# Editing an antibody Fv against a head-tail connector protein

The target was the head-tail connector protein of Niameybacter massiliensis, or possibly one domain of it.

Target sequence: MKEVKTVEDHEAEIKAYLKEHLKVEDDEDDHIITLQMKAGFAYLKNAGVKVESVKRDADNYELYKLAVFMIVGSWYENRSTVITGTISKELEHSLTSIIIQLKNVSAEVV

Starting Fv, numbered sequentially along each chain (H: marks heavy-chain residues, L: light-chain residues, and target residues have no prefix): VH: QVQLQESGPGLVKPSQTLSLTCSFSGFSLSTNGVAVGWIRQPSGKGLEWLAHIYSRDRKYYNPSLKSRLTISKDTSKNQVSLKITSVTAADTAVYFCARAAAWYHQFSDWGQGTLVTVSS VL: DIQMTQSTSSLSASVGDRVTITCRASQDVGYLLSWYQQKPGKAVKLLIYYAFILQSGVPSRFSGSGSGTDYTLTISSLQQEDFATYFCLQSYSSSYTFGQGTKLEIK

Computed backbone of the complex, before any changes:
Amino acid sequence: MKEVKTVEDHEAEIKAYLKEHLKVEDDEDDHIITLQMKAGFAYLKNAGVKVESVKRDADNYELYKLAVFMIVGSWYENRSTVITGTISKELEHSLTSIIIQLKNVSAEVV
Amino acid sequence: QVQLQESGPGLVKPSQTLSLTCSFSGFSLSTNGVAVGWIRQPSGKGLEWLAHIYSRDRKYYNPSLKSRLTISKDTSKNQVSLKITSVTAADTAVYFCARAAAWYHQFSDWGQGTLVTVSS
Amino acid sequence: DIQMTQSTSSLSASVGDRVTITCRASQDVGYLLSWYQQKPGKAVKLLIYYAFILQSGVPSRFSGSGSGTDYTLTISSLQQEDFATYFCLQSYSSSYTFGQGTKLEIK
């Protein structure tokens, strides 16, 4: 297991994950994906998720990456209209259980 | 409203090239991250993913079959085609095409399938 | 390649039963797993994606769970129309692989 503690390493890992699983095959959209990724981080942080807590467990961190991916994927599909911190009602419902699980892990850091 | 329809030759002789066409409506391959894929099912057996192609022409092939497969698209006609060279009896199957979206990681809509039989 | 194993190829159950179908991956697939229902004469139907998200229009008696290498599909109260073959699919790698399928038969 690589011991990594910097903000840059976390962001690089998530960005690589997003590009791999969104199947983005060129760099044309790179800046928009980075913007949406950071907005996704903010969305989860504002919902009470603490990334330092979720990084401690591989399954929780995979779930966090999936949550960012679901949010970014939704915005990426609609990129021609609006880049916002909002998500559809259907996606919000799907994310609720994920966010609750990640919040529970985040409370353990206290 | 999303619909996909496979068309193919029905019967193909061994060693020939099998050509399949997927015609679809209710979505476009011009949308980033959208794909159309091909899956087959021999009689009484499981599903086998063959290939898929994305709106930006990135192609993915089942590694065990890659040397025999060619996938292509015609975005203006809403069509995706698959060719399988040098067919044998093992290629007898029902062939499905299906819509995928990369960020949802699923085949959301499937055609009804078309049977292709390889026989002399 | 990531190999997907559905350990039960055929399962018999009665209407009203709780049914669980399992799928094991040869490596961690990070929740990038979906479940499909196939009935004779009908198009294959997506049930669950992201391991546990119910597709629109799918009855709430279907649910998915799991993480890492082990995933399950659950039907909470089996109905007559649930008689079908069920497949899992991993899409974590660029080489997608299906499980071999579990045929659900009514007893």
């Amino acid at each position: 297991m690589k011991e990594v503690k910097t903000v840059e390493d976390h962001e690089a890992e998530i960005k690589a994950y997003l590009k791999e699983h969104l199947k983005v095959e060129d760099d044309e959209d790179d800046h928009i994906i980075t913007l949406q990724m950071k907005a996704g981080f903010a969305y989860l942080k504002n919902a009470g998720v603490k990334v330092e807590s979720v990084k401690r467990d591989a399954d929780n961190y995979e779930l966090y990456k999936l949550a960012v991916f679901m949010i970014v994927g939704s915005w990426y599909e609609n990129r021609s209209t609006v880049i916002t911190g909002t998500i559809s009602k259907e996606l919000e419902h799907s994310l609720t259980s994920i966010i609750i699980q990640l919040k529970n892990v985040s409370a353990e850091v206290v | 409203q999303v619909q996909l329809q496979e068309s193919g030759p029905g019967l193909v002789k061994p060693s020939q090239t099998l050509s399949l066409t997927c015609s679809f409506s209710g979505f476009s391959l011009s949308t980033n991250g959208v794909a159309v894929g091909w899956i087959r099912q021999p009689s009484g057996k499981g599903l086998e993913w063959l290939a898929h192609i994305y709106s930006r022409d990135r192609k993915y092939y089942n590694p065990s079959l890659k040397s025999r497969l060619t996938i292509s698209k015609d975005t203006s006609k809403n069509q995706v085609s698959l060719k399988i060279t040098s067919v044998t009896a093992a290629d007898t199957a029902v062939y499905f095409c299906a819509r995928a979206a990369a960020w949802y990681h699923q085949f959301s809509d499937w055609g009804q399938g078309t049977l292709v039989t390889v026989s002399s | 390649d990531i190999q997907m194993t559905q350990s039960t190829s055929s399962l018999s159950a009665s209407v009203g039963d709780r049914v669980t179908i399992t799928c094991r991956a040869s490596q961690d697939v990070g929740y990038l797993l979906s479940w499909y229902q196939q009935k004779p004469g009908k198009a294959v139907k997506l049930l669950i994606y992201y391991a546990f998200i119910l597709q629109s229009g799918v009855p709430s008696r279907f649910s998915g769970s799991g993480s890492g290498t082990d995933y399950t599909l659950t039907i909470s109260s089996l109905q007559q129309e649930d008689f079908a073959t069920y497949f899992c699919l991993q899409s974590y790698s660029s080489s997608y692989t299906f499980g071999q399928g579990t045929k659900l038969e009514i007893k």

Every structure and binding outcome here was predicted by computer, and none was measured.

## Round 1: L:F52L

L:F52L was predicted to be neutral. In CDR-L2, the phenylalanine had rested against the helical residues L63 and I98, whereas leucine only grazed L63. That hydrophobic contact apparently contributed little. The starting design remained the reference.

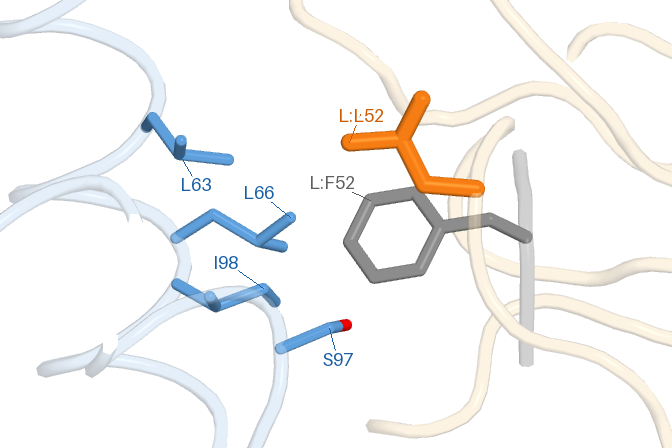
L:F52L near target L63, L66, S97 and I98, with the old side chain gray, the new one orange and target residues blue. Here and below, any dashes link polar atoms that lie close in one sampled model; the text goes by what most predictions agree on, which may be fewer bonds.

## Round 2: H:R58K + L:Y92G

The modelled interaction got much weaker with H:R58K + L:Y92G. H:R58 in CDR-H2 had lain against E25, and L:Y92 in CDR-L3 against H21. The variant could not be placed reliably on the target, so its contacts were unknown. Lysine keeps the charge but has a shorter reach, while glycine removes the ring and loosens the backbone. Either could have been responsible, and both were dropped.

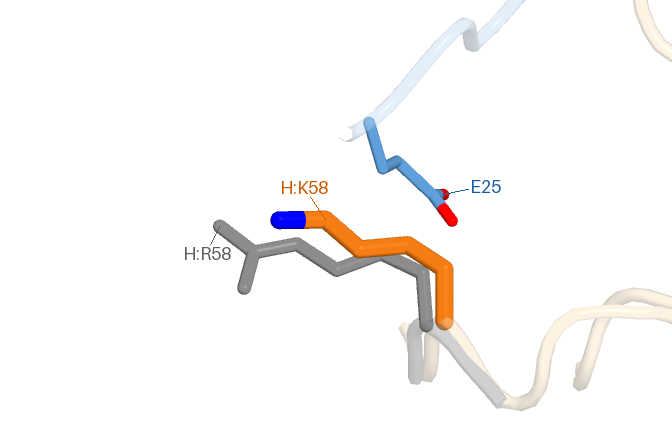
H:R58K near target E25, with the variant laid onto the earlier design's pose.

## Round 3: L:L32F + L:S93K

L:L32F + L:S93K was predicted to boost binding. In CDR-L1, leucine had reached only H21, but phenylalanine met Y17, H21, L66 and F69, a largely aromatic and hydrophobic patch on the helices. In CDR-L3, serine had merely brushed K23, whereas lysine formed a salt bridge with E20 and a backbone hydrogen bond to K23. Both changes plausibly helped, and they were carried forward together as the new reference.

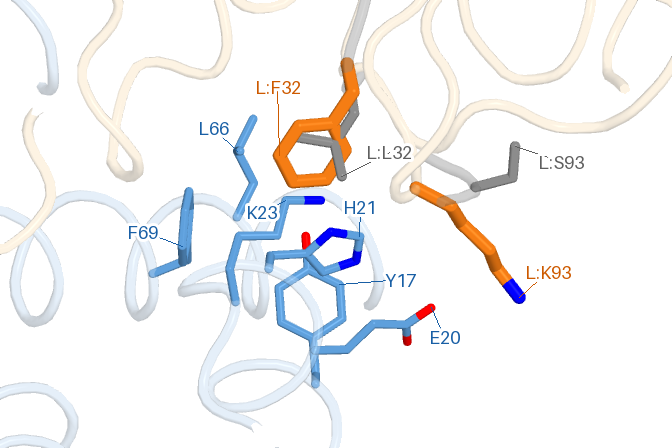
L:L32F and L:S93K with target Y17, E20, H21, K23, L66 and F69.

## Round 4: H:T31K + H:W103L

H:T31K + H:W103L was predicted to be strongly deleterious. H:T31 in CDR-H1 had been at the fringe of E77, while H:W103 in CDR-H3 had covered F69, G73, S74 and E77. No dependable binding position emerged for the variant. Leucine may have suited this partly polar surface poorly, or the long lysine may have disturbed the fit. The reference was unchanged.

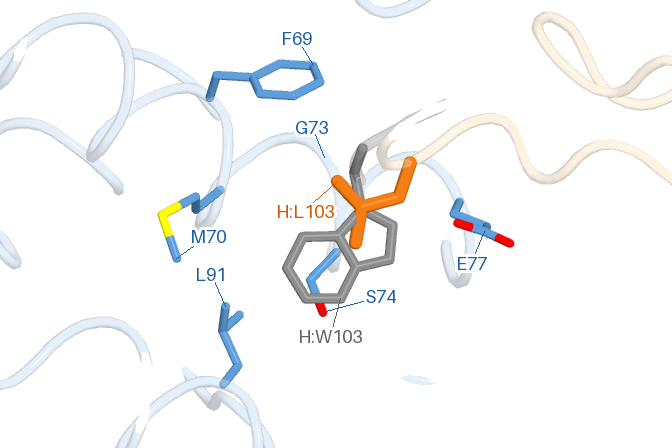
H:W103L with target F69, M70, G73, S74, E77 and L91.

## Round 5: H:R56K

H:R56K left predicted binding about the same. The CDR-H2 arginine had formed salt bridges with E28 and D29 while sitting near the like-charged R79. Lysine kept the D29 bridge and the same unfavorable neighbor, suggesting that either positive side chain served and that the E28 bridge was dispensable. The reference kept arginine.

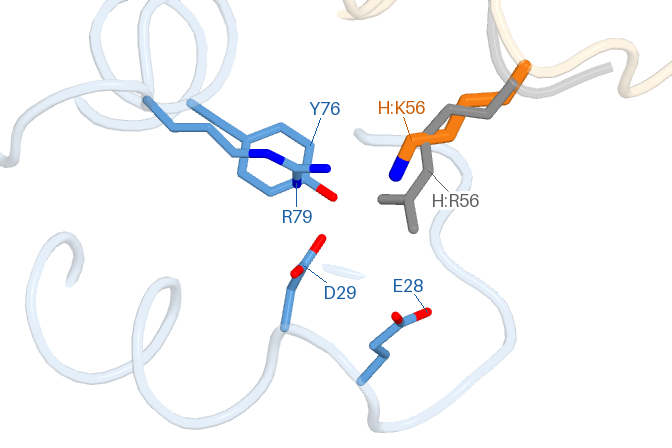
H:R56K with target E28, D29, Y76 and R79.

## Round 6: H:W103N

With H:W103N alone, the Fv was predicted to bind more tightly. Asparagine kept tryptophan's contacts with G73 and E77, gave up F69 and S74, and reached L22. Elsewhere, H:R58 gained a salt bridge with D26. A compact amide may have fitted beside E77 more comfortably than the bulky ring, letting neighboring loops settle. This variant became the reference.

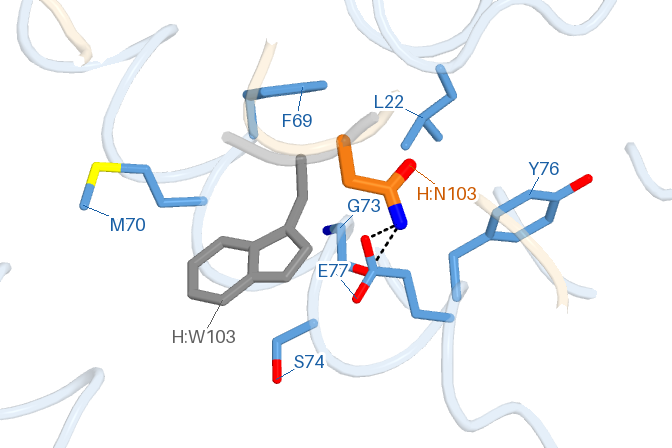
H:W103N with target L22, F69, M70, G73, S74, Y76 and E77.

## Round 7: H:N103T + L:S91D

H:N103T + L:S91D was predicted to diminish binding. Threonine lost the contacts with L22, G73 and E77 and only skimmed M70. Position L:91 in CDR-L3 had no consistent target contact with either side chain. The Fv repositioned, with H:Y54 moving from K23 to E77 and H:R56 losing its D29 salt bridge. Threonine's branched shape may have been a poor substitute for the amide, though the added negative charge could also have acted indirectly. Neither edit was kept.

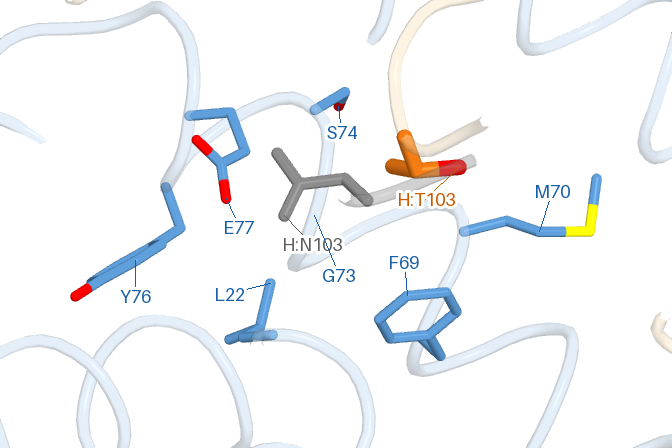
H:N103T with target L22, F69, M70, G73, S74, Y76 and E77.

## Round 8: L:Y50L + L:Y96R

L:Y50L + L:Y96R weakened the modelled interaction. The CDR-L2 tyrosine had spanned L66, F69 and M70, but leucine reached only F69. In CDR-L3, L:Y96 had lightly touched K23, and arginine found no lasting partner. The binding position changed too, and H:R56 traded D29 for D26 and E28. Reduced coverage of the hydrophobic patch was a plausible cause, and the reference stood.

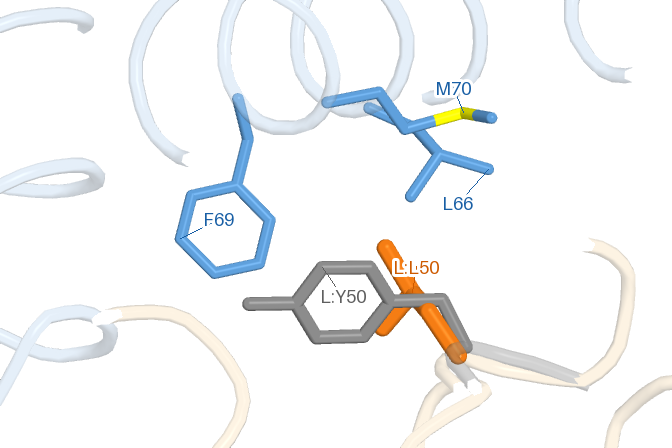
L:Y50L with target L66, F69 and M70, with the old binder laid onto the new pose.

## Round 9: H:S28L + L:Y92W

H:S28L + L:Y92W was predicted to be beneficial. Position H:28 in CDR-H1 made no regular target contact before or after. At L:92, tryptophan preserved tyrosine's side-chain contact and backbone hydrogen bond with H21 and extended to Y17, while L:K93 gained close contact with E20. The larger ring was the likelier contributor, although it was never tried alone. Both edits entered the reference.

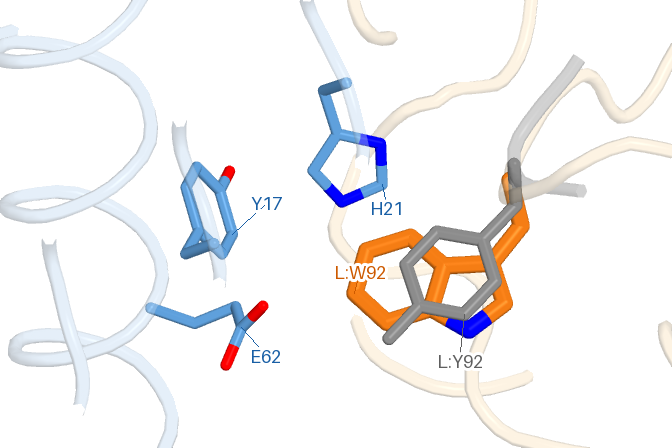
L:Y92W with target Y17, H21 and E62.

## Round 10: H:G33A + H:Y54R

The Fv was predicted to bind more weakly after H:G33A + H:Y54R. Alanine in CDR-H1 pressed against E77, which glycine had hardly reached. In CDR-H2, arginine exchanged tyrosine's contact with K23 for a hydrogen bond to the L22 backbone and a salt bridge with E77. H:R58 also lost its contact with E25. The new polar bonds may not have repaid the looser hold on the K23 and E25 loop, and the pair was discarded.

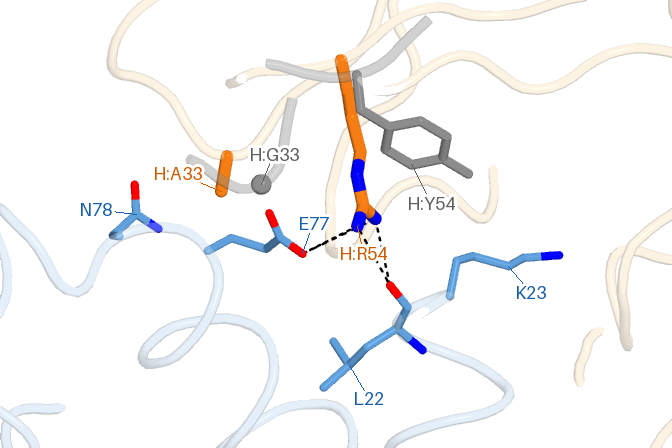
H:Y54R and H:G33A with target L22, K23, E77 and N78, with the old binder laid onto the new pose.

## Round 11: H:Y104L + L:F32M

Predicted binding fell sharply with H:Y104L + L:F32M. H:Y104 in CDR-H3 had leaned on K23, and leucine lost that contact. Methionine reached the same four residues as L:F32, while L:I53 slipped off M70. An aromatic face can support lysine's long side chain, so losing H:Y104 may have mattered, but flexible methionine might also have filled its patch less well. The reference stayed in place.

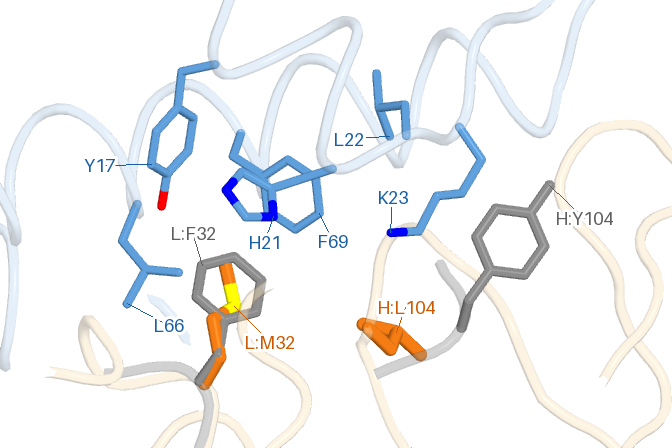
L:F32M and H:Y104L with target Y17, H21, L22, K23, L66 and F69.

## Round 12: H:Y60H + L:F32L

H:Y60H + L:F32L was predicted to be deleterious. Histidine in CDR-H2 stayed against K23 but lacked tyrosine's hydrogen bond to E25. Leucine at L:32 retained only H21, and L:K93 lost its contacts with E20 and K23. Both shorter side chains appeared to fall short of former partners, and neither was adopted.

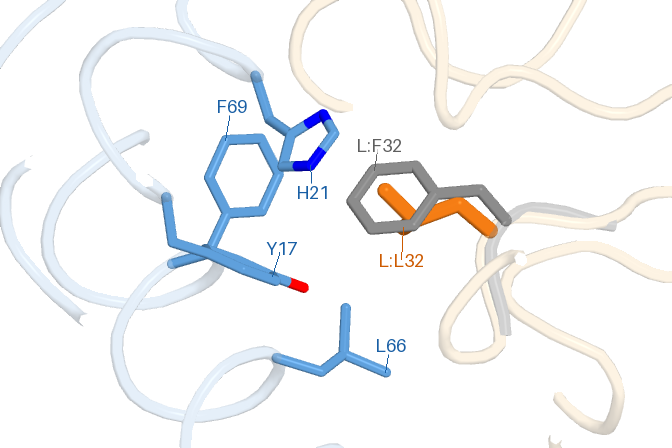
L:F32L with target Y17, H21, L66 and F69.

## Round 13: H:D57R

H:D57R made no appreciable difference to the modelled interaction. Neither side chain at this CDR-H2 position engaged the target consistently. Reversing the charge near an acidic loop apparently achieved little without a direct partner, so the reference kept aspartate.

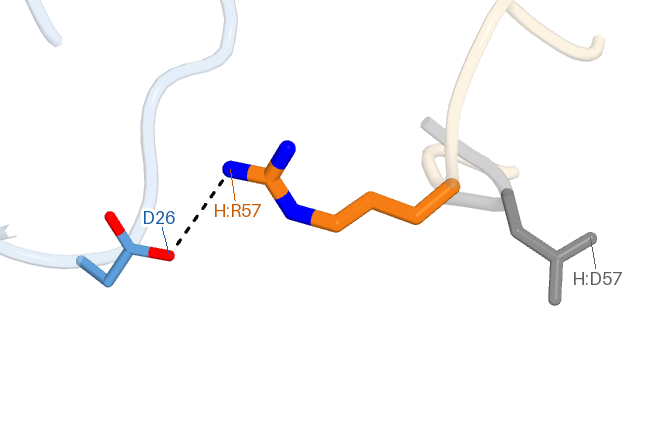
H:D57R with target D26.

## Round 14: H:H105M + L:F32L

H:H105M + L:F32L was predicted to diminish binding greatly. H:H105 in CDR-H3 had hydrogen-bonded to the H21 backbone and nestled against H21 and F69. Methionine, lacking both ring and donor, held none of these contacts. Leucine at L:32 kept only L66, and L:Y31 lost its hold on D59 and L66. Removing two rings from the same patch probably undermined the fit, and the reference was retained.

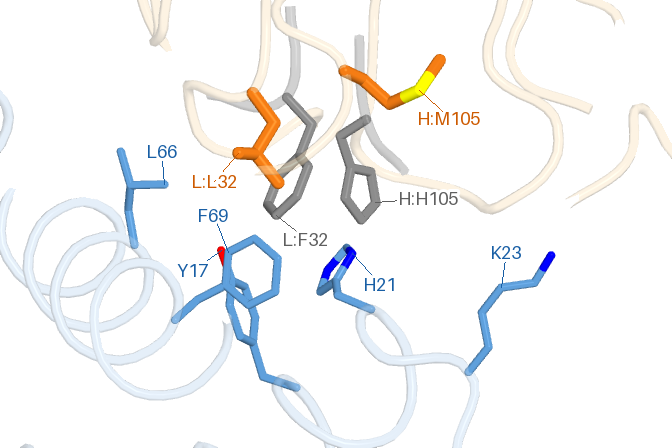
L:F32L and H:H105M with target Y17, H21, K23, L66 and F69.

## Round 15: H:Y104R + L:F32L

A much weaker interaction was modelled for H:Y104R + L:F32L. Arginine left K23 for a salt bridge with E90 and a hydrogen bond to S94, while leucine touched only H21. H:Y54 also came away from K23, and the H:H105 ring from H21. As in round 10, a new salt bridge seemed unable to offset lost aromatic contacts. The edits were not carried forward.

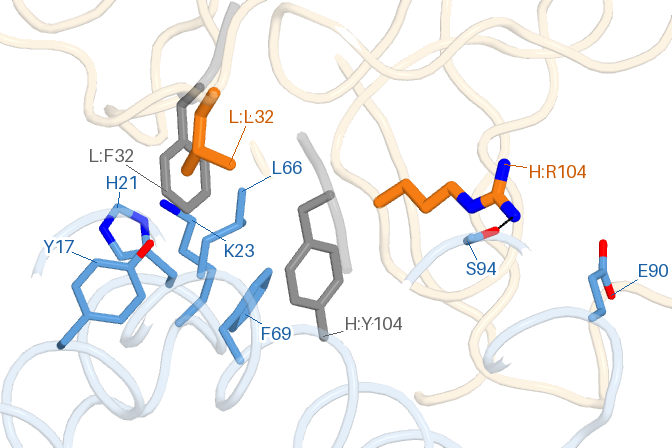
L:F32L and H:Y104R with target Y17, H21, K23, L66, F69, E90 and S94.

## Round 16: H:Y60K + L:F32T

With H:Y60K + L:F32T, the Fv was predicted to bind far more weakly. Lysine formed a salt bridge with E25 but gave up tyrosine's contact with K23, and H:R58 lost E25. Small, polar threonine at L:32 only glanced H21, which probably left the hydrophobic patch poorly covered. The reference again stood.

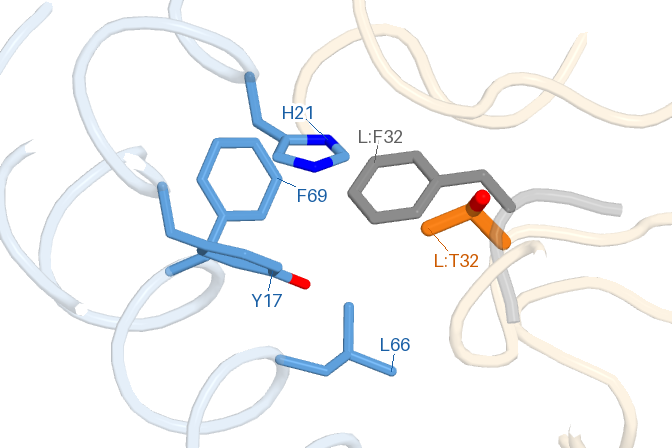
L:F32T with target Y17, H21, L66 and F69.

## The final design

The best design was the reference from round 9, carrying H:S28L + H:W103N + L:L32F + L:Y92W + L:S93K. It was predicted to bind much more tightly than the start, with a confidently modelled interface.

Final sequence: VH: QVQLQESGPGLVKPSQTLSLTCSFSGFLLSTNGVAVGWIRQPSGKGLEWLAHIYSRDRKYYNPSLKSRLTISKDTSKNQVSLKITSVTAADTAVYFCARAAANYHQFSDWGQGTLVTVSS VL: DIQMTQSTSSLSASVGDRVTITCRASQDVGYFLSWYQQKPGKAVKLLIYYAFILQSGVPSRFSGSGSGTDYTLTISSLQQEDFATYFCLQSWKSSYTFGQGTKLEIK

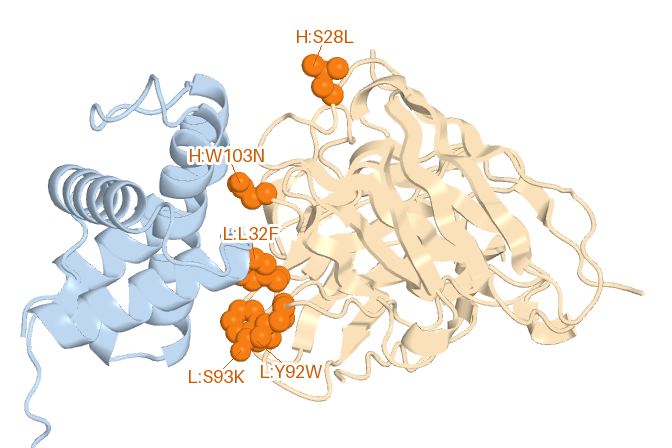
The final complex, with the target pale blue, the binder pale orange and side chains that differ from the start as orange spheres.

## What this target wants from a binder

The predictions favored aromatic coverage of the helical surface formed by Y17, H21, L66, F69 and M70. L:F32, L:W92, L:Y50 and H:H105 supplied it, with L:Y31 extending toward E62 and L63. Every variant that replaced L:F32 was predicted to bind more weakly, although each also carried a heavy-chain edit.

Around K23, the models favored tyrosines at H:54, H:60 and H:104. Positive side chains at H:56, H:58 and L:93 complemented D29, E25 and E20, respectively. Beside G73 and E77, asparagine at H:103 was preferred to tryptophan, the only predicted gain traced to a single edit. L:52 and H:57 tolerated the substitutions tried, as did H:56 with its charge preserved.

The predictions argued against shrinking the central rings, trading tyrosines for new salt bridges, or expecting a gain from charge that had no partner.